# Fitting a minibinder to calcineurin subunit B type 2

A binding site lined with leucine, valine and phenylalanine poses a problem of shape. Such side chains offer no hydrogen bonds to steer a partner, which must match their contours while accommodating the polar groups scattered among them. Human calcineurin subunit B type 2 presented this kind of site to a 78-residue minibinder of three helices.

Target sequence: GNEASYPAEMCSHFDNDEIKRLGRRFKKLDLDKSGSLSVEEFMSLPELRHNPLVRRVIDVFDTDGDGEVDFKEFILGTSQFSVKGDEEQKLRFAFSIYDMDKDGYISNGELFQVLKMMVGNNLTDWQLQQLVDKTIIILDKDGDGKISFEEFSAVVRDLEIHKKLVLIV

Starting binder: MLEEFYELVKEKYLKYKKLILKNRGNEYLYLKAKLLALVGIDMGFTYSAMYLIFLGEEELPPRITKKLQDLFKELANL

Predicted starting complex, target first:
Amino acid sequence: GNEASYPAEMCSHFDNDEIKRLGRRFKKLDLDKSGSLSVEEFMSLPELRHNPLVRRVIDVFDTDGDGEVDFKEFILGTSQFSVKGDEEQKLRFAFSIYDMDKDGYISNGELFQVLKMMVGNNLTDWQLQQLVDKTIIILDKDGDGKISFEEFSAVVRDLEIHKKLVLIV
Amino acid sequence: MLEEFYELVKEKYLKYKKLILKNRGNEYLYLKAKLLALVGIDMGFTYSAMYLIFLGEEELPPRITKKLQDLFKELANL
Repeated sequence: GNEASYPAEMCSHFDNDEIKRLGRRFKKLDLDKSGSLSVEEFMSLPELRHNPLVRRVIDVFDTDGDGEVDFKEFILGTSQFSVKGDEEQKLRFAFSIYDMDKDGYISNGELFQVLKMMVGNNLTDWQLQQLVDKTIIILDKDGDGKISFEEFSAVVRDLEIHKKLVLIV
Repeated sequence: MLEEFYELVKEKYLKYKKLILKNRGNEYLYLKAKLLALVGIDMGFTYSAMYLIFLGEEELPPRITKKLQDLFKELANL
């Protein structure tokens, strides 16, 4: 069946029952039966609509950049958070929320944009920009004005929350 | 469940809130604690989004997003 046609990395992270449950979830979300999920379909759920980072999460899963998530991308996106996923994958995912242009660094503008999504009107843009500027000065050990994956990872490791980024399907 | 992850985020937030308040006179430690709190809440939003996207077929959880927004609103004013 369709389970047998999936890439080996997908099979190594999920058993057949897990893939079937994810398939059922995907089909329920695919209201127009197009085989791909649009951002609009995800935003139809009220709790998702209120979450400021949903679009970033979807953008990270949309690996070919076509604005939709097909079933392969849906499964691969989830596999990072299986019980078999490792710490590096979780750190890379967390970093990808910020690294919008995927150049391997979090720029001043990218940090501002992600934090603005979360902060809304609770800070003025000037206050937020000051926080962003100071944060980059403190974290930017090589002086290039950006946050590398290694600098970001050190922060996330101190939190020890990333290890609990596990979805049990 | 989603609520258990929120409680972990809140636990870390409260830890770093204490450090923020304690270190207002040390710019490096203040900003580092504030960044750790920010990233922790960010991970809360991220997990909530992923949970609802991939596993949200069951009964909807409590308004976890609102609780995370409340933590962030408090942090923004520290």

Each mutant below carried substitutions in the binder and was built on, and compared with, the running best. All structures and shifts in binding were computed, and none was checked by experiment.

## 1. p.Leu31Glu, p.Leu36Trp and p.Thr46Tyr

This mutant came out far behind the starting design in the prediction. Binder Leu31 had rested against target Lys134 and Ile138; glutamate formed a salt bridge with the lysine but lost the isoleucine. Binder Trp36 kept target Val155 while trading Leu159 for Asp158. At position 46, tyrosine retained threonine's contacts with target Phe93 and Ile97 and added Val57, Phe81 and Leu165. Crowding or lost nonpolar packing may have outweighed the additions, though no single substitution could be blamed.

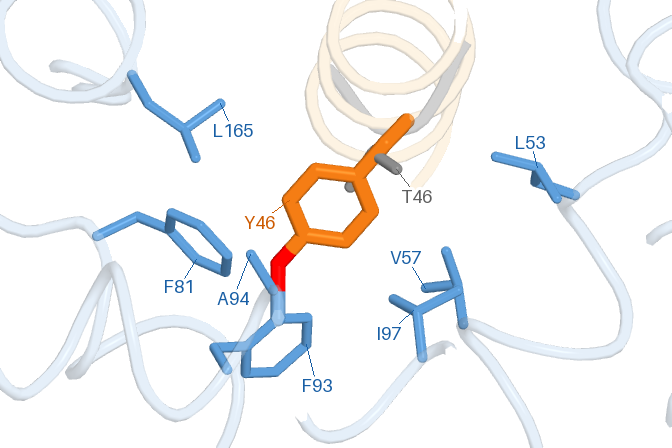
Binder p.Thr46Tyr, old side chain in gray and new in orange, with target residues including Phe81, Phe93 and Ile97 in blue. Only one of the repeated predictions is pictured each time, with dashes for its possible hydrogen bonds; a bond that most other predictions lack is treated as absent in the text.

## 2. p.Phe45Thr and p.Tyr47Asp

By the model, this pair made the design much less likely to bind. Binder Phe45 had covered target Asn51, Pro52, Leu53 and Met118, while binder Tyr47 lay against target Leu165 and Leu167 and hydrogen-bonded to the Val166 backbone. The mutant could not be placed reliably, so its contacts were unknown. Removing two rings and putting a charge beside leucines plausibly undermined the interface.

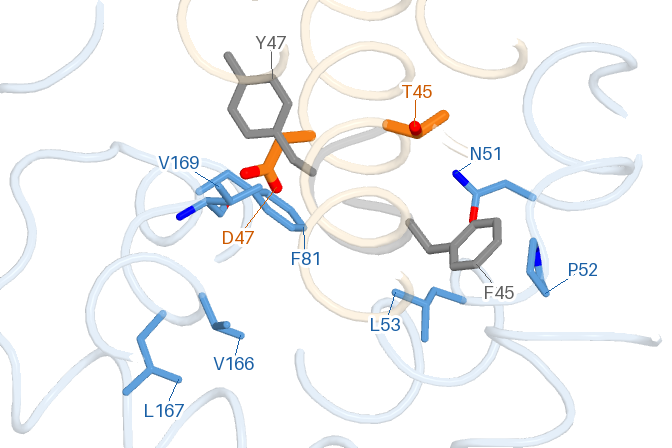
Binder p.Tyr47Asp and p.Phe45Thr with target Asn51, Pro52, Leu53, Val166 and Leu167.

## 3. p.Asp42Phe and p.Pro62His

These substitutions left the prediction about level and were not kept. Binder Asp42 had hydrogen-bonded to target Tyr98 and touched Met118. Phenylalanine gave up the bond, kept both neighbors and reached target Leu53, Ala94, Ile97 and Phe152. Binder His62 hydrogen-bonded to target His50, whereas proline had no consistent partner. The contacts did not explain why these gains brought no advantage.

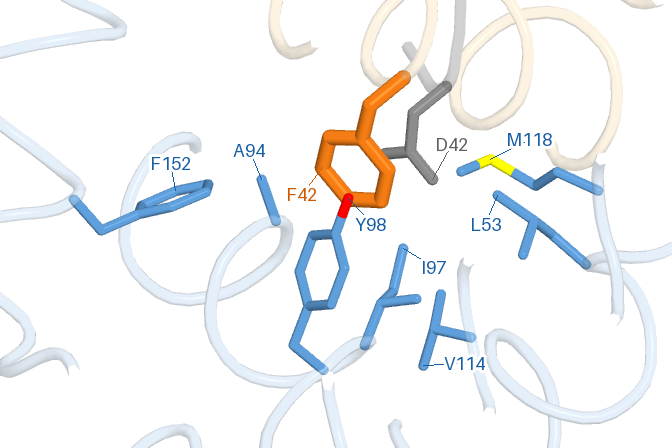
Binder p.Asp42Phe among target Leu53, Ile97, Tyr98, Met118 and Phe152.

## 4. p.Tyr47Trp, p.Ala49Ile and p.Phe54Ile

The model rated this mutant about as likely to bind as the start, which remained the running best. Binder Trp47 lost tyrosine's hydrogen bond but reached target Phe81. Binder Ile49 added target Leu48, Asn51 and Leu53 to alanine's two valine partners. At position 54, isoleucine left target Phe61 and Phe74 for Leu22 and Val169. Gains and losses may have cancelled, or each nonpolar exchange may simply have been tolerated.

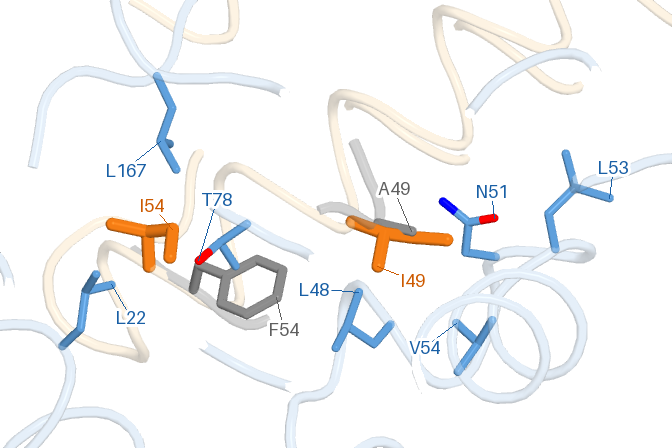
Binder p.Phe54Ile and p.Ala49Ile with target Leu22, Leu48, Leu53, Val54 and Thr78.

## 5. p.Asp42Met

With p.Asp42Met alone, the design came out ahead in the prediction and became the running best. Methionine kept aspartate's packing against target Tyr98 and Met118, added Leu115, and hydrogen-bonded to Tyr98 through its backbone. Stripping water from a carboxylate is costly, so a neutral side chain probably suited this oily pocket better. Phenylalanine had also removed the charge without a net gain, suggesting that methionine's flexibility mattered too, although that earlier mutant carried a second substitution.

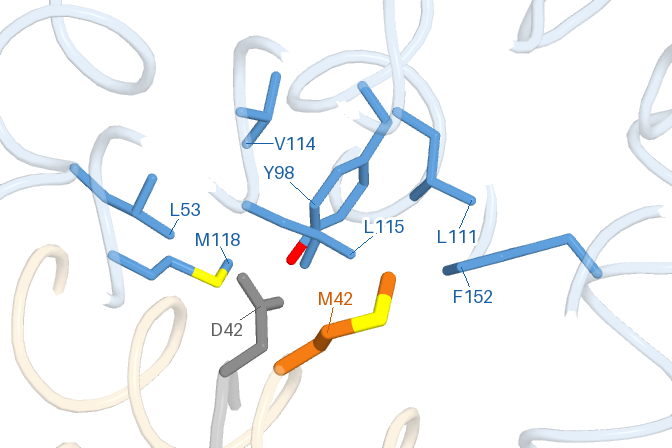
Binder p.Asp42Met beside target Tyr98, Leu115 and Met118.

## 6. p.Ala49Ser, p.Phe54Val and p.Phe72Leu

In the prediction, this combination fell far behind the running best. The binder also sat differently. Its Ala49 had met target Leu53 and Val54, whereas serine only grazed Leu167. Binder Val54 kept target Phe74 but exchanged Phe61, Thr78 and Leu167 for Arg25 and Leu29. Binder Phe72 had nestled among target Leu115, Met118, Val119, Leu123, Leu128 and Leu131, a patch that leucine scarcely reached. Thinning several nonpolar contacts at once probably unseated the binder.

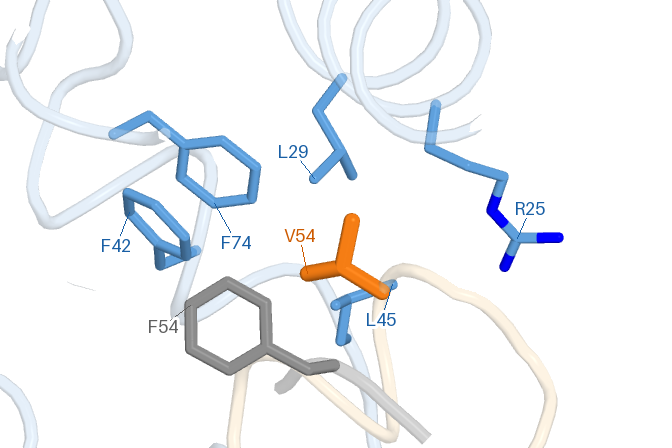
Binder p.Phe54Val near target Arg25, Leu29 and Phe74, with the old binder laid onto the new pose.

## 7. p.Gly40Pro, p.Phe54Val and p.Pro61Thr

This mutant was more likely to bind, by the model, and all three substitutions were carried forward. Binder Pro40 settled against target Leu159, which glycine had only brushed. Binder Val54 kept target Thr78 and Leu167 but lost Phe61 and Phe74, while binder Thr61 made faint contact with target Asn51, where proline had no steady partner.

Proline usually strains a helix, so introducing one and removing another may have adjusted the backbone, but the credit could not be divided. The result also suggested that valine at 54 was not enough to explain mutant 6.

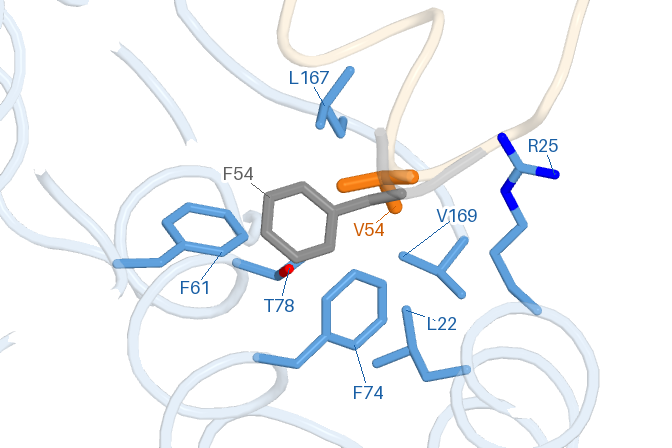
Binder p.Phe54Val with target Phe61, Phe74, Thr78 and Leu167.

## 8. p.Glu58Lys

The charge reversal p.Glu58Lys came out behind in the prediction and was dropped. Glu58, in a binder loop, had lain against target Glu47 despite their like charges. Lysine might have been expected to form a salt bridge, yet it hardly met the glutamate. Binder Leu35 and Leu38 also lost contact with target Val155 and Leu131, respectively. Lost packing may have outweighed any relief from repulsion.

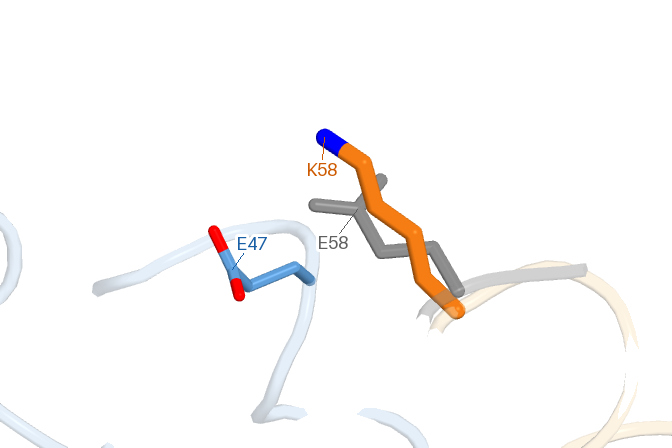
Binder p.Glu58Lys and target Glu47.

## 9. p.Tyr47Val and p.Ser48Gln

Predicted binding was essentially unchanged by this pair, and the running best stood. Binder Val47 merely skimmed target Leu165, losing tyrosine's contact with Leu167 and its bond to the Val166 backbone. However, binder Tyr51 took over that bond, and binder Gln48 hydrogen-bonded to target Asn51, which serine had only approached. These replacements may have compensated for the missing ring.

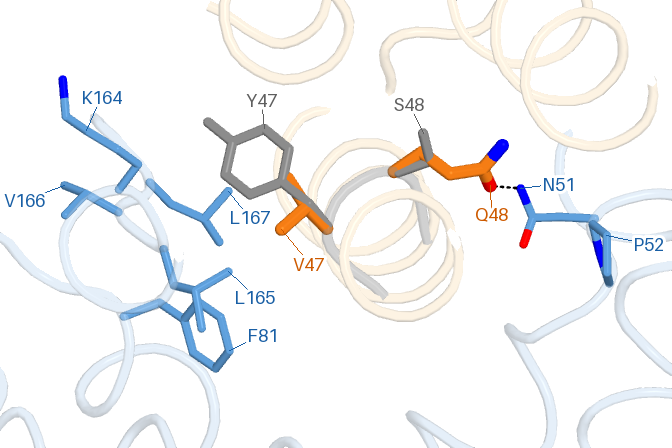
Binder p.Tyr47Val and p.Ser48Gln with target Asn51, Leu165, Val166 and Leu167.

## 10. p.Pro40Thr

The model found p.Pro40Thr less likely to bind, so proline stayed. Its packing against target Leu159 gave way to glancing contacts between threonine and target Leu159 and Ile161, much as with the original glycine. This single substitution supported a role for proline, perhaps because its compact nonpolar ring suited the leucine better than a side chain bearing a hydroxyl.

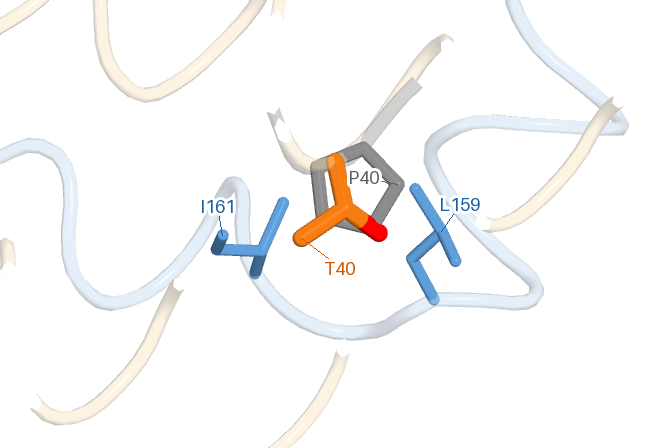
Binder p.Pro40Thr beside target Leu159 and Ile161.

## 11. p.Leu52Ser and p.Lys73Ile

Together these came out slightly ahead in the prediction, giving a new running best. Binder Ser52 surrendered leucine's packing against target Leu48, kept the backbone hydrogen bond to Arg25 and gained a bond to Asn51. Binder Ser48 now bonded to that asparagine too. Binder Ile73 touched target Asn122, as lysine had. The small polar network was a plausible source of the modest gain, although neither substitution was tried alone.

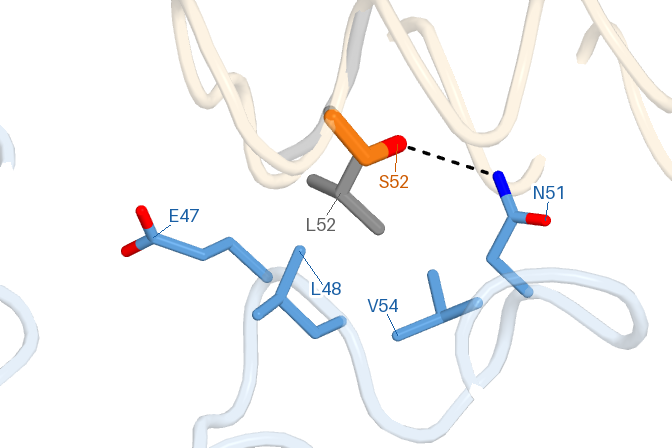
Binder p.Leu52Ser with target Glu47, Leu48, Asn51 and Val54.

## 12. p.Leu31Trp and p.Ser48Gln

This mutant was less likely to bind, by the model, and was set aside. In an altered pose, binder Trp31 found no lasting partner, where leucine had met target Lys134 and Ile138. Binder Gln48 lost serine's bonds to target Asn51 and lay against Leu167 and Ile168, bonding to the latter's backbone. Glutamine had been tolerated in mutant 9, so either tryptophan's bulk was the problem or Ser48 had since become more valuable.

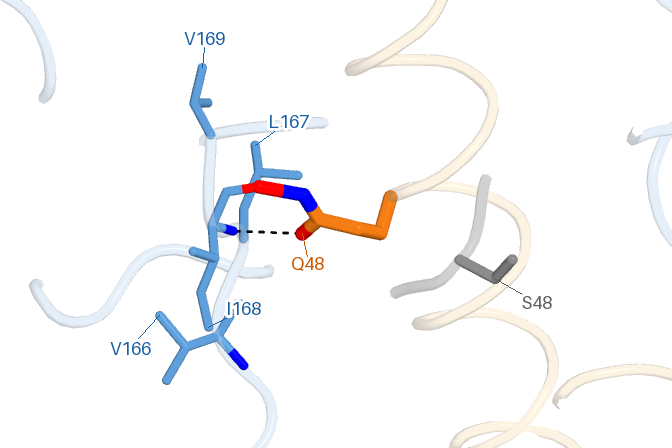
Binder p.Ser48Gln near target Leu167 and Ile168, with the old binder superimposed on the new pose.

## 13. p.Phe5Tyr, p.Lys34Phe and p.Tyr47Phe

The prediction put this trio roughly even with the running best, which was retained. Binder Tyr5 kept phenylalanine's contacts with target Lys164 and Leu165 and hydrogen-bonded to the Ile161 backbone. Binder Phe34 leaned on target Leu131 and Lys134, where lysine had made little contact. Binder Phe47 lost the bond to target Val166 but gained Phe81, suggesting, as tryptophan had, that the hydroxyl at 47 was dispensable.

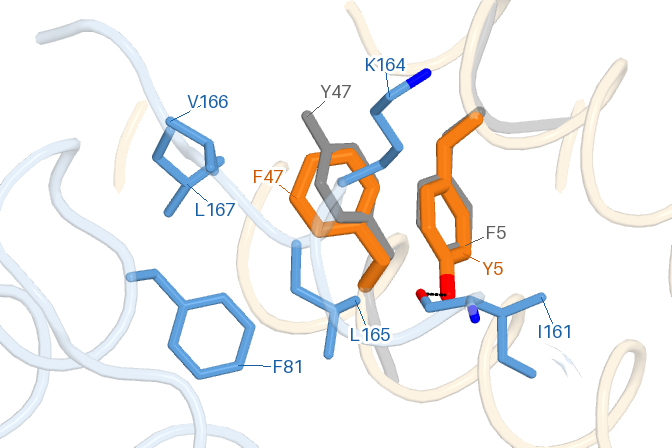
Binder p.Tyr47Phe and p.Phe5Tyr with target Phe81, Ile161, Lys164, Leu165 and Val166.

## 14. p.Leu31Ile and p.Leu55Lys

These substitutions came out behind in the prediction and were not adopted. Binder Ile31 kept leucine's partners, target Lys134 and Ile138. Binder Lys55 replaced leucine's loose contacts with packing against target Leu167 and a bond to the Ile168 backbone. Meanwhile, binder Tyr47 and Tyr51 both lost target Leu167. Lysine may have displaced better packing, though a cost from branched isoleucine in the helix could not be excluded.

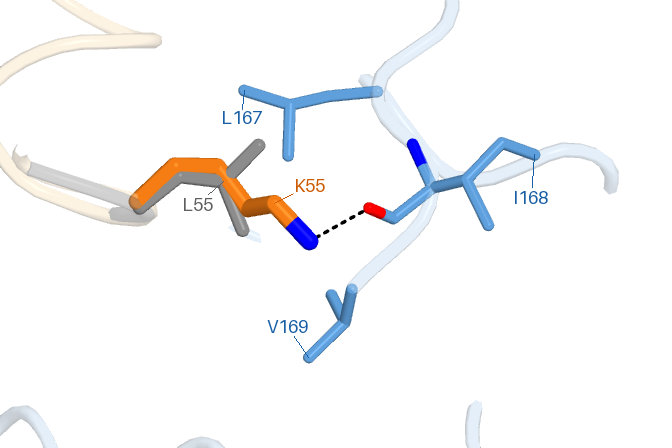
Binder p.Leu55Lys beside target Leu167, Ile168 and Val169.

## What the predictions favored

The overall best was mutant 11, far ahead of the start in the prediction and with a confidently modelled interface. It carried p.Gly40Pro, p.Asp42Met, p.Leu52Ser, p.Phe54Val, p.Pro61Thr and p.Lys73Ile.

Final binder: MLEEFYELVKEKYLKYKKLILKNRGNEYLYLKAKLLALVPIMMGFTYSAMYSIVLGEEELTPRITKKLQDLFIELANL

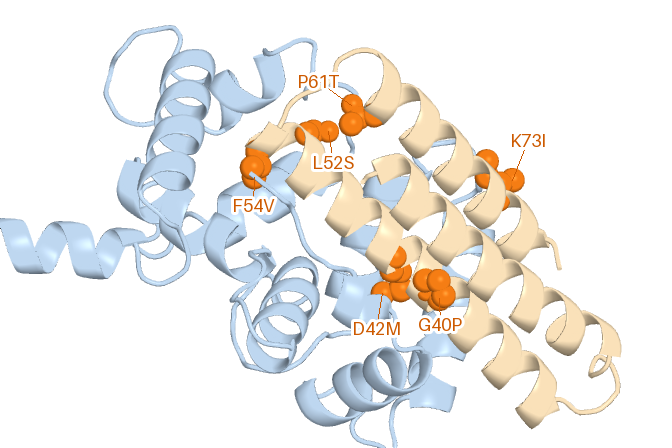
The final complex, with the target pale blue, the binder pale orange and side chains that differ from the start as orange spheres.

The predictions favored a largely nonpolar second helix as the heart of the interface. The clearest preferences were flexible methionine at binder position 42, against target Tyr98, Leu115 and Met118, and proline over threonine at 40, against target Leu159. Binder Leu31, Leu35, Met43, Phe45 and Met50 extended that surface, flanked by Phe5 from the first helix and Phe72 from the third. Position 47 accepted several uncharged side chains, and 54 did not need a ring. Serines at 48 and 52 appeared to suit target Asn51.

The predictions disfavored lysine at binder position 58. With less certainty, because the substitutions came in groups, they also argued against replacing Leu31, enlarging 36 and 46, shrinking Phe45 or Phe72, making 49 polar, or placing a charge at 47 or 55.